The binder covered a patch of strands and loops, with a helix at one edge, on an L,D-TPase catalytic domain-containing protein from Hyphomicrobiales. That surface mixed exposed hydrophobic side chains with polar groups available for hydrogen bonding.

Target sequence: MTRLQVVPSVHDRSKGFLRAGQALFPCALGRGGIITAKREGDGGTPRATLPLRRLFYRGDRLQRPRSLLPIRRIALRDAWCDDAADRRYNRLIDRPPGVAEERLTREDPLYDIIVELGWNDAPVIRGRGSAIFWHLARPGFTPTAGCVAVDRHVFAKVLPRLARRCAIRIADAGR

Starting binder: MSDDDDDEEKYKFSPKESKKAVKYLKSLGLNELADKLEKAVKAGKKFKSKNQITTLKMLREEVEANDKKKKR

Predicted complex (target, then binder):
């Protein structure tokens, strides 16, 4: 499987469906819905076709997922830079304990599984948005800050079926 | 008091709901999924999986929202 698709809900811009072949799953989207002119902090999920980059997982909480994607076990010092003034903006970085940038070691389960989506990464443009992931949903599929969020069972069903090079298409309703 | 009703949720699509959901799924290019749903409803299937029930409830809401748009 080389392509996933997000289809937004017509009645709740922060919700949609993830299509994986002939399977359909609920997902949560950014509170701003699917947007084209993304900026850092706008709460929108970018309208784009994004490559799936790396798979990150909490090896202290779950076994290594079966996948052809490049896999990284999340380390305590792993963080994602969302400071548009920093030269490492929208990159995985190494931070000392206690530094409060978007740490991948969360207490909640949201980042137990992360797939990095290739938004604003080749090249990185300051302020155009960072840390766009495919990760676990909160109960009730409450809005994200721009990520695509699904239940844990969706990753179990979909990750083993993905090719090494695959993408997710995030588009407007019916497109 | 019986525990059977409290511990198990089942969900059934009506034939009318099924027709609307099948049309929506086909509009997304999900013909195989649409056919599976149609066959399951015709066979009188009650859906027991919490994951399937969640998906079907959200699909029903989506289809109902589309109908309200057409009534204007």

All structures and outcomes here were computed, and none was confirmed by experiment. Each variant was built on and compared with the baseline, the best design up to that point.

## Position 62

Taken alone, Glu62→Asp was predicted to bind less tightly than the baseline. In the binder's third helix, Glu62 hydrogen-bonded to the target's Ser9 and Val10 backbone and packed against those residues and Phe17. The shorter aspartate kept all this and added a bond to the target's His11 backbone, so the contacts did not explain the loss.

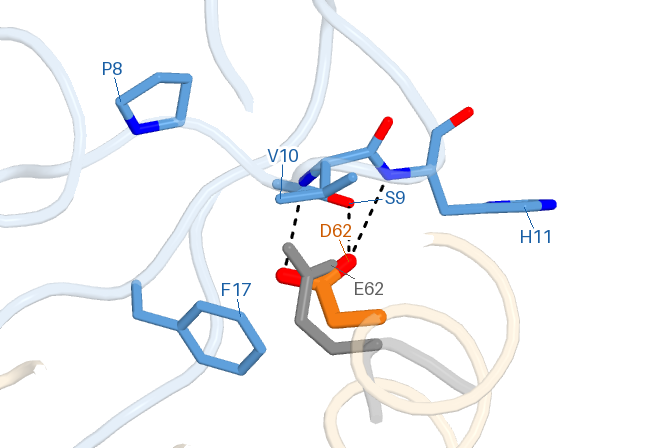
Glu62→Asp beside Ser9, Val10, His11 and Phe17, with the old side chain gray, the new one orange and target residues blue. In every panel, a dashed line is a polar contact in that particular model; a bond that most other predictions lack is treated as absent in the text.

## Positions 36 and 62

The predicted consequence of Lys36→Arg/Glu62→Asp was weaker binding. Lys36, in the second helix, had no lasting contact with the target, and arginine only grazed the target's Gln22. Asp62 made the same contacts as before, and adding the arginine did not rescue it.

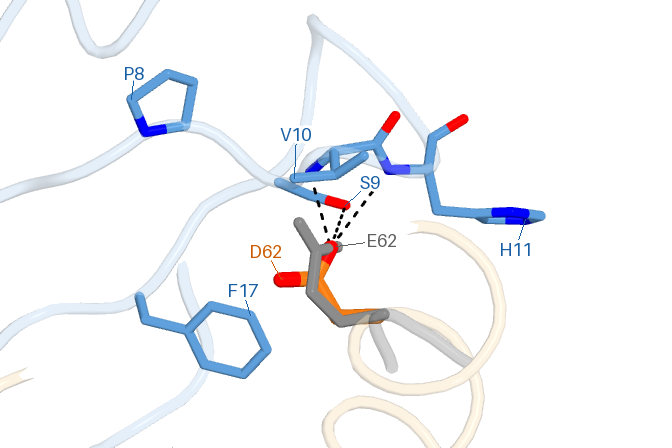
Glu62→Asp with target residues Pro8, Ser9, Val10, His11 and Phe17.

## Position 28

In the Leu28→Glu variant, the binder's modelled hold on the target was weaker. Leu28, in the first helix, had rested on the target's Val7 while its backbone bonded to Arg19. With glutamate, the binder could not be placed reliably, perhaps because a charge was a poor partner for valine.

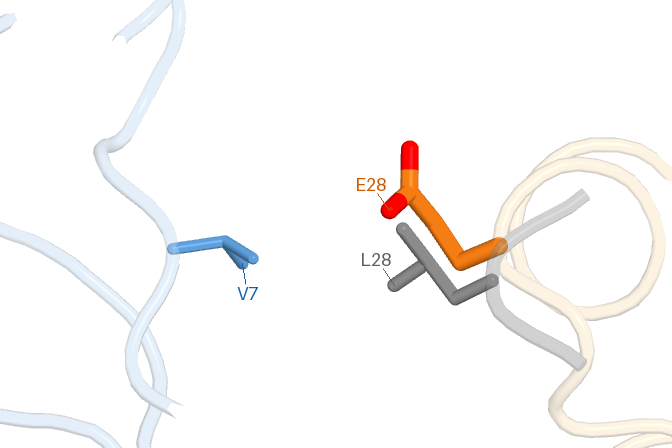
Leu28→Glu next to the target's Val7.

## Position 54

Relative to the baseline, Thr54→Glu left the predicted interaction about the same. Both side chains packed from the third helix against the target's Phe141. Glutamate brought a negative charge near the target's Asp151, while the binder's Asn66 settled against Val10. Any repulsion was apparently small or offset, and the baseline stayed.

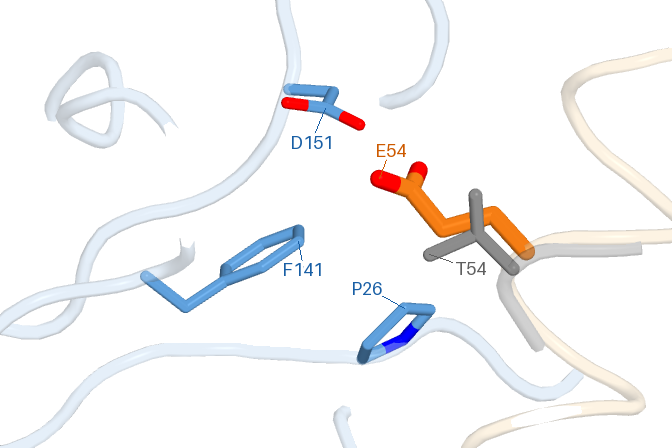
Thr54→Glu among the target's Pro26, Phe141 and Asp151.

## Positions 30, 62 and 66

Leu30→Phe/Glu62→Phe/Asn66→Ile was predicted to strongly disfavor complex formation. Leu30, in the loop after the first helix, had packed on the target's Arg19, Gln22 and Leu24, while Asn66 in the third helix skimmed Val10. No dependable binding arrangement emerged. Phenylalanine could not reproduce Glu62's side-chain hydrogen bonds, a plausible cost, but no single substitution could be blamed.

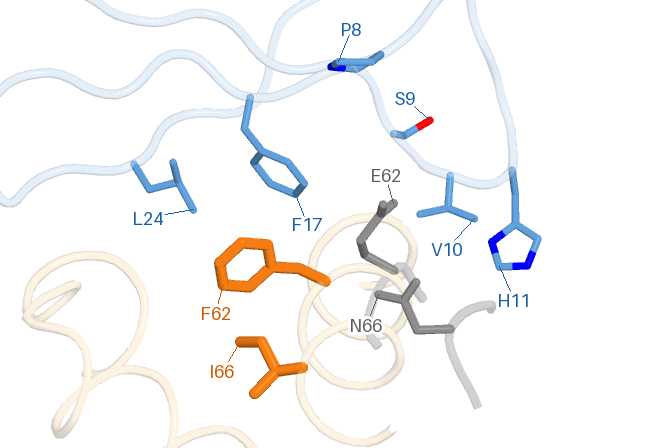
Glu62→Phe/Asn66→Ile with the target's Ser9, Val10, His11, Phe17 and Leu24.

## Positions 30, 61 and 62

With Leu30→Phe/Glu61→Asp/Glu62→Arg, the binder's predicted binding ranked far below the baseline, and its placement was again uncertain. Glu61 had only brushed the target's His11. Arginine reversed the charge at position 62 and lacked a carboxylate to accept hydrogen bonds. Phe30, shared with the previous variant, might also have crowded the loop.

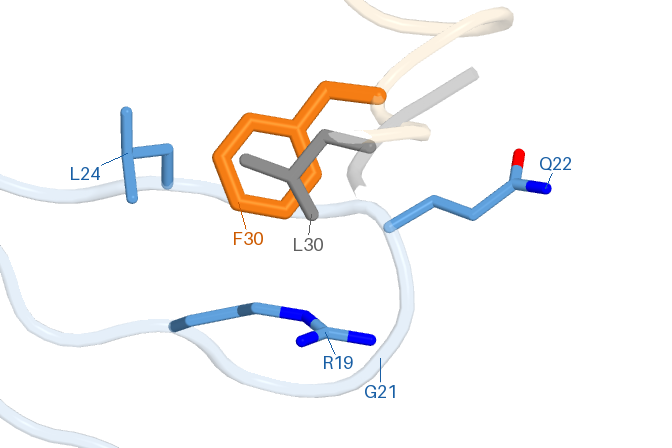
Leu30→Phe beside the target's Arg19, Gly21, Gln22 and Leu24.

## Positions 28, 32 and 33

Leu28→Met/Glu32→Phe/Leu33→Gln was expected to bind much less tightly than the baseline. In the second helix, Glu32 had packed on the target's Gln22 and bonded to it through its backbone, while Leu33 lightly touched Gln22 and Leu24. Making one position aromatic and its neighbor polar, while also replacing the leucine against the target's Val7, may have unsettled this region. The complex had no trustworthy geometry to confirm that.

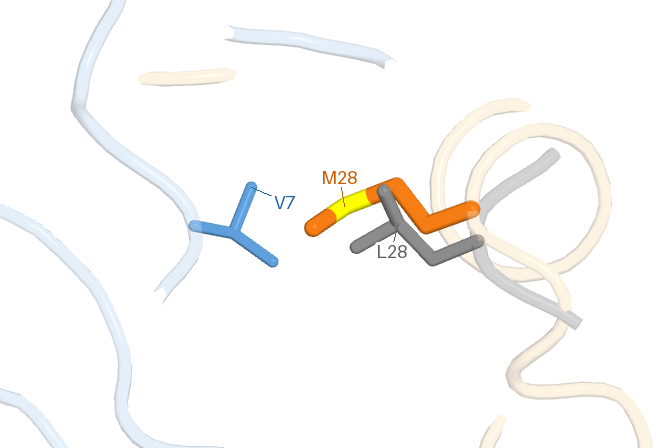
Leu28→Met near the target's Val7, with the variant laid onto the earlier design's pose.

## Positions 31, 33 and 59

The computed consequence of Asn31→Gly/Leu33→Tyr/Leu59→Phe was greatly weakened binding, with no reliable placement. All three original side chains had made only glancing contact with the target: Asn31 with Gln22, Leu33 with Gln22 and Leu24, and Leu59 with Phe17. Glycine can loosen a helix and larger rings can disrupt packing, so the damage may have been to the binder's own shape.

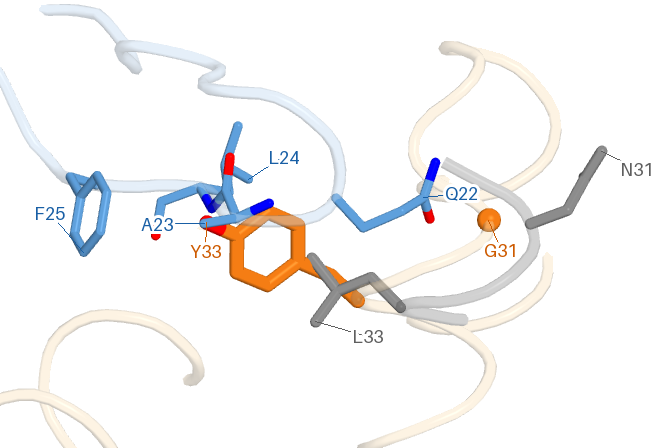
Asn31→Gly/Leu33→Tyr near the target's Gln22, Ala23, Leu24 and Phe25, with the variant laid onto the earlier design's pose.

## Position 66

In the Asn66→Leu variant, the binder's predicted hold on the target was stronger. Asparagine had scarcely reached the target's Val10, whereas leucine packed against it. Matching an exposed valine with a nonpolar, helix-friendly side chain probably explained the gain. This variant became the baseline.

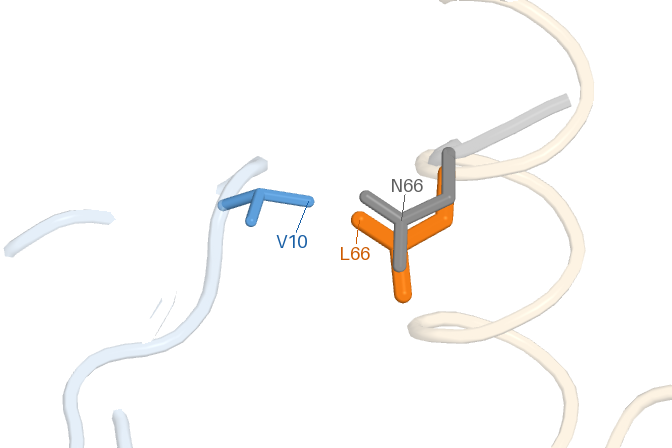
Asn66→Leu next to the target's Val10.

## Positions 30, 31 and 61

Relative to the new baseline, Leu30→Val/Asn31→Asp/Glu61→Lys made the modelled interaction stronger. The smaller Val30 kept contact with the target's Arg19 and Gln22 but gave up Leu24. Asp31 preserved a backbone hydrogen bond to Gln22, and Lys61 lay against the target's His11, which glutamate had only grazed.

Elsewhere, the backbone of the binder's Gly29 gained a bond to Arg19, and its Met58 picked up His11 while losing Phe141. A closer fit in either region could have helped. All three substitutions were carried forward, their individual contributions unknown.

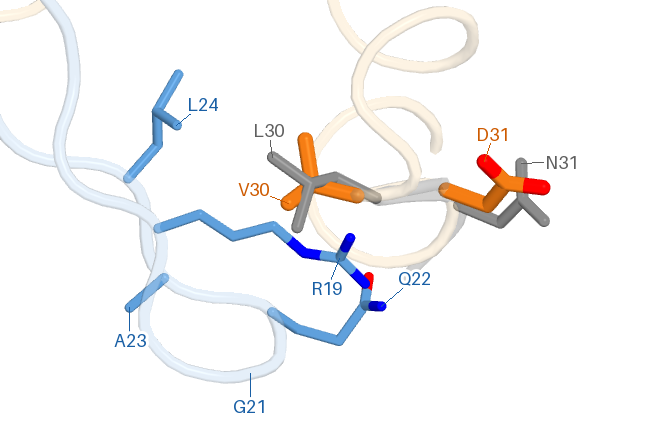
Leu30→Val/Asn31→Asp beside the target's Arg19, Gln22 and Leu24.

## Positions 62 and 69

Glu62→Asp/Lys69→Leu was predicted to favor complex formation. Asp62 kept hydrogen bonds to the target's Ser9, His11 and Val10 backbone, added one to the His11 backbone, and lost contact with Phe17. Further along the helix, Leu69 touched the target's Val10 less than lysine had. The binder's Tyr24 now packed on Val10, while its Leu28 left the target's Leu24.

The pair entered the baseline. Because Asp62 had fared worse in the starting design, the gain could have come from Leu69, from the changed surroundings, or from both.

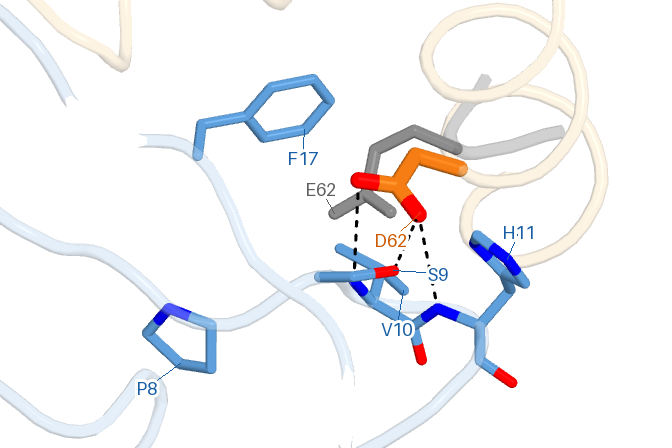
Glu62→Asp with the target's Pro8, Ser9, Val10, His11 and Phe17.

## Position 18

With Ser18→Ala, the binder likely ranked alongside the baseline in predicted binding. Neither side chain at this first-helix position made sustained contact with the target, so removing the hydroxyl presumably mattered little. The substitution was not kept.

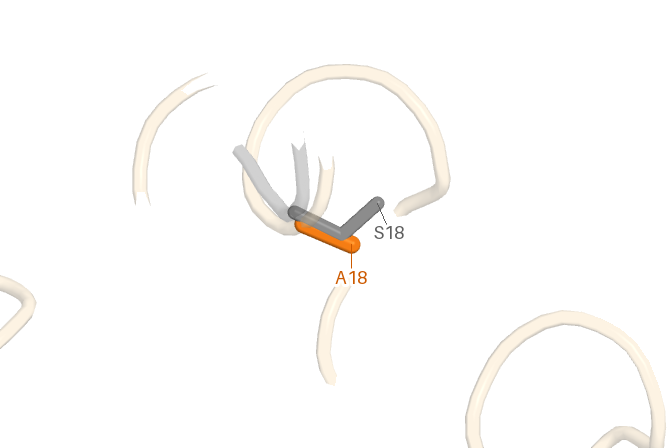
Ser18→Ala, with no target residue close enough to be drawn.

## Position 51

Taken alone, Asn51→Leu was expected to bind about as tightly as the baseline. In the third helix, Asn51 had packed on and hydrogen-bonded to the target's His153. Leucine instead met the target's Phe25, Pro26 and Val154, while the binder's Thr55 lost Pro26. Trading a polar contact for hydrophobic ones apparently broke even, and asparagine stayed.

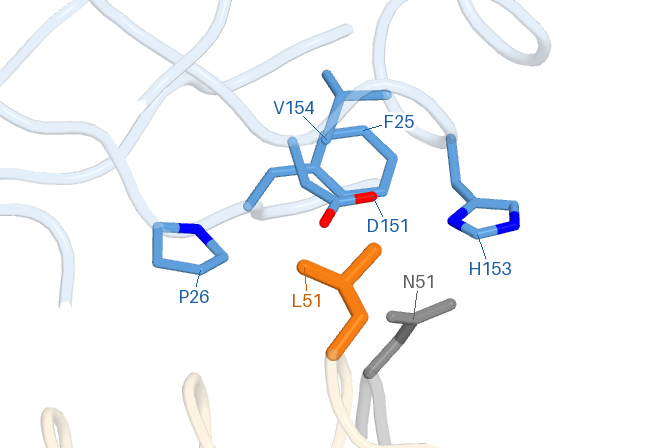
Asn51→Leu among the target's Phe25, Pro26, His153 and Val154.

## Positions 18 and 64

The computed consequence of Ser18→Ala/Glu64→Lys was essentially preserved binding. Neither position engaged the target consistently, before or after, which probably explained why even a charge reversal on the third helix made little difference. The baseline stood.

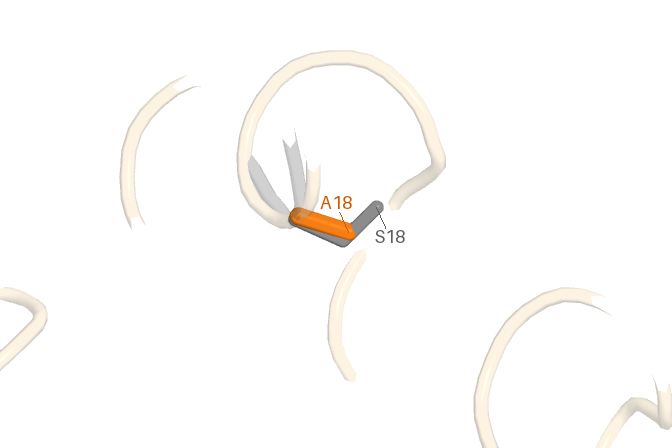
Ser18→Ala, with no target residue within drawing range.

## Positions 36, 53 and 69

In the Lys36→Arg/Ile53→Lys/Leu69→Arg variant, the binder's modelled hold was weaker. Positions 36 and 53 remained without stable target contacts, and Arg69 skimmed the target's Val10 as leucine had. The binder's Val30 gained the target's Leu24, but Asn51 lost its packing on His153 and Thr55 lost Pro26. Replacing two hydrophobic residues with positive ones may have shifted the third helix. None of the substitutions was kept.

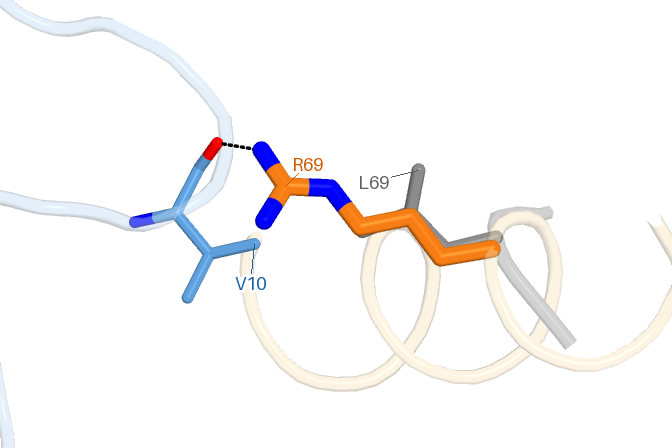
Leu69→Arg near the target's Val10.

## What this target wants from a binder

The best design carried Leu30→Val/Asn31→Asp/Glu61→Lys/Glu62→Asp/Asn66→Leu/Lys69→Leu. It was predicted to bind far better than the start, with a confidently modelled interface.

Final binder: MSDDDDDEEKYKFSPKESKKAVKYLKSLGVDELADKLEKAVKAGKKFKSKNQITTLKMLRKDVEALDKLKKR

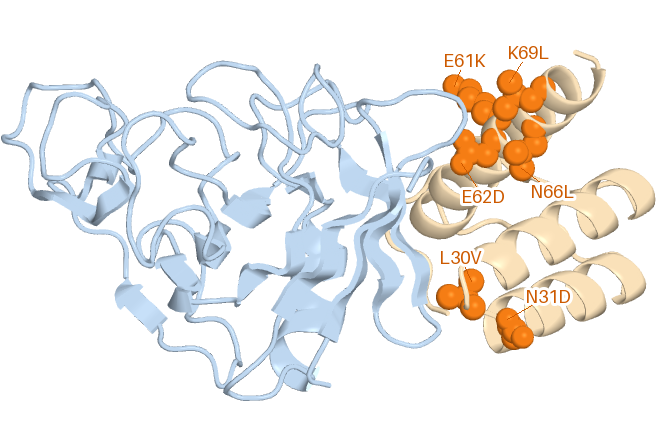
The whole final complex, with the target pale blue, the binder pale orange and side chains that differ from the start as orange spheres.

The predictions favored nonpolar cover for the target's Val10, supplied by the binder's Tyr24, Ala65 and Leu66, with Leu66 the only improvement shown in isolation. Beside it, they favored a carboxylate at position 62 bonding to the target's Ser9-to-His11 loop, with the choice of glutamate or aspartate depending on the rest of the design. The binder's Lys61 and Met58 covered His11, and Met58 also spanned the target's Lys15, Gly16, Phe17 and Pro26.

Binder residues 29 to 32 held the target's Arg19 and Gln22, largely through backbone hydrogen bonds, with a compact valine at position 30. Thr54 and Thr55 met the target's Phe141 and Pro26. Position 54 also tolerated glutamate, and position 51 accepted either asparagine or leucine.

The predictions argued against glutamate at position 28. Less directly, because these changes came in combinations, they discouraged aromatic rings at positions 30, 32, 33 and 59, replacing the acid at 62 with a bulky or positive residue, and adding positive charge at 53 and 69.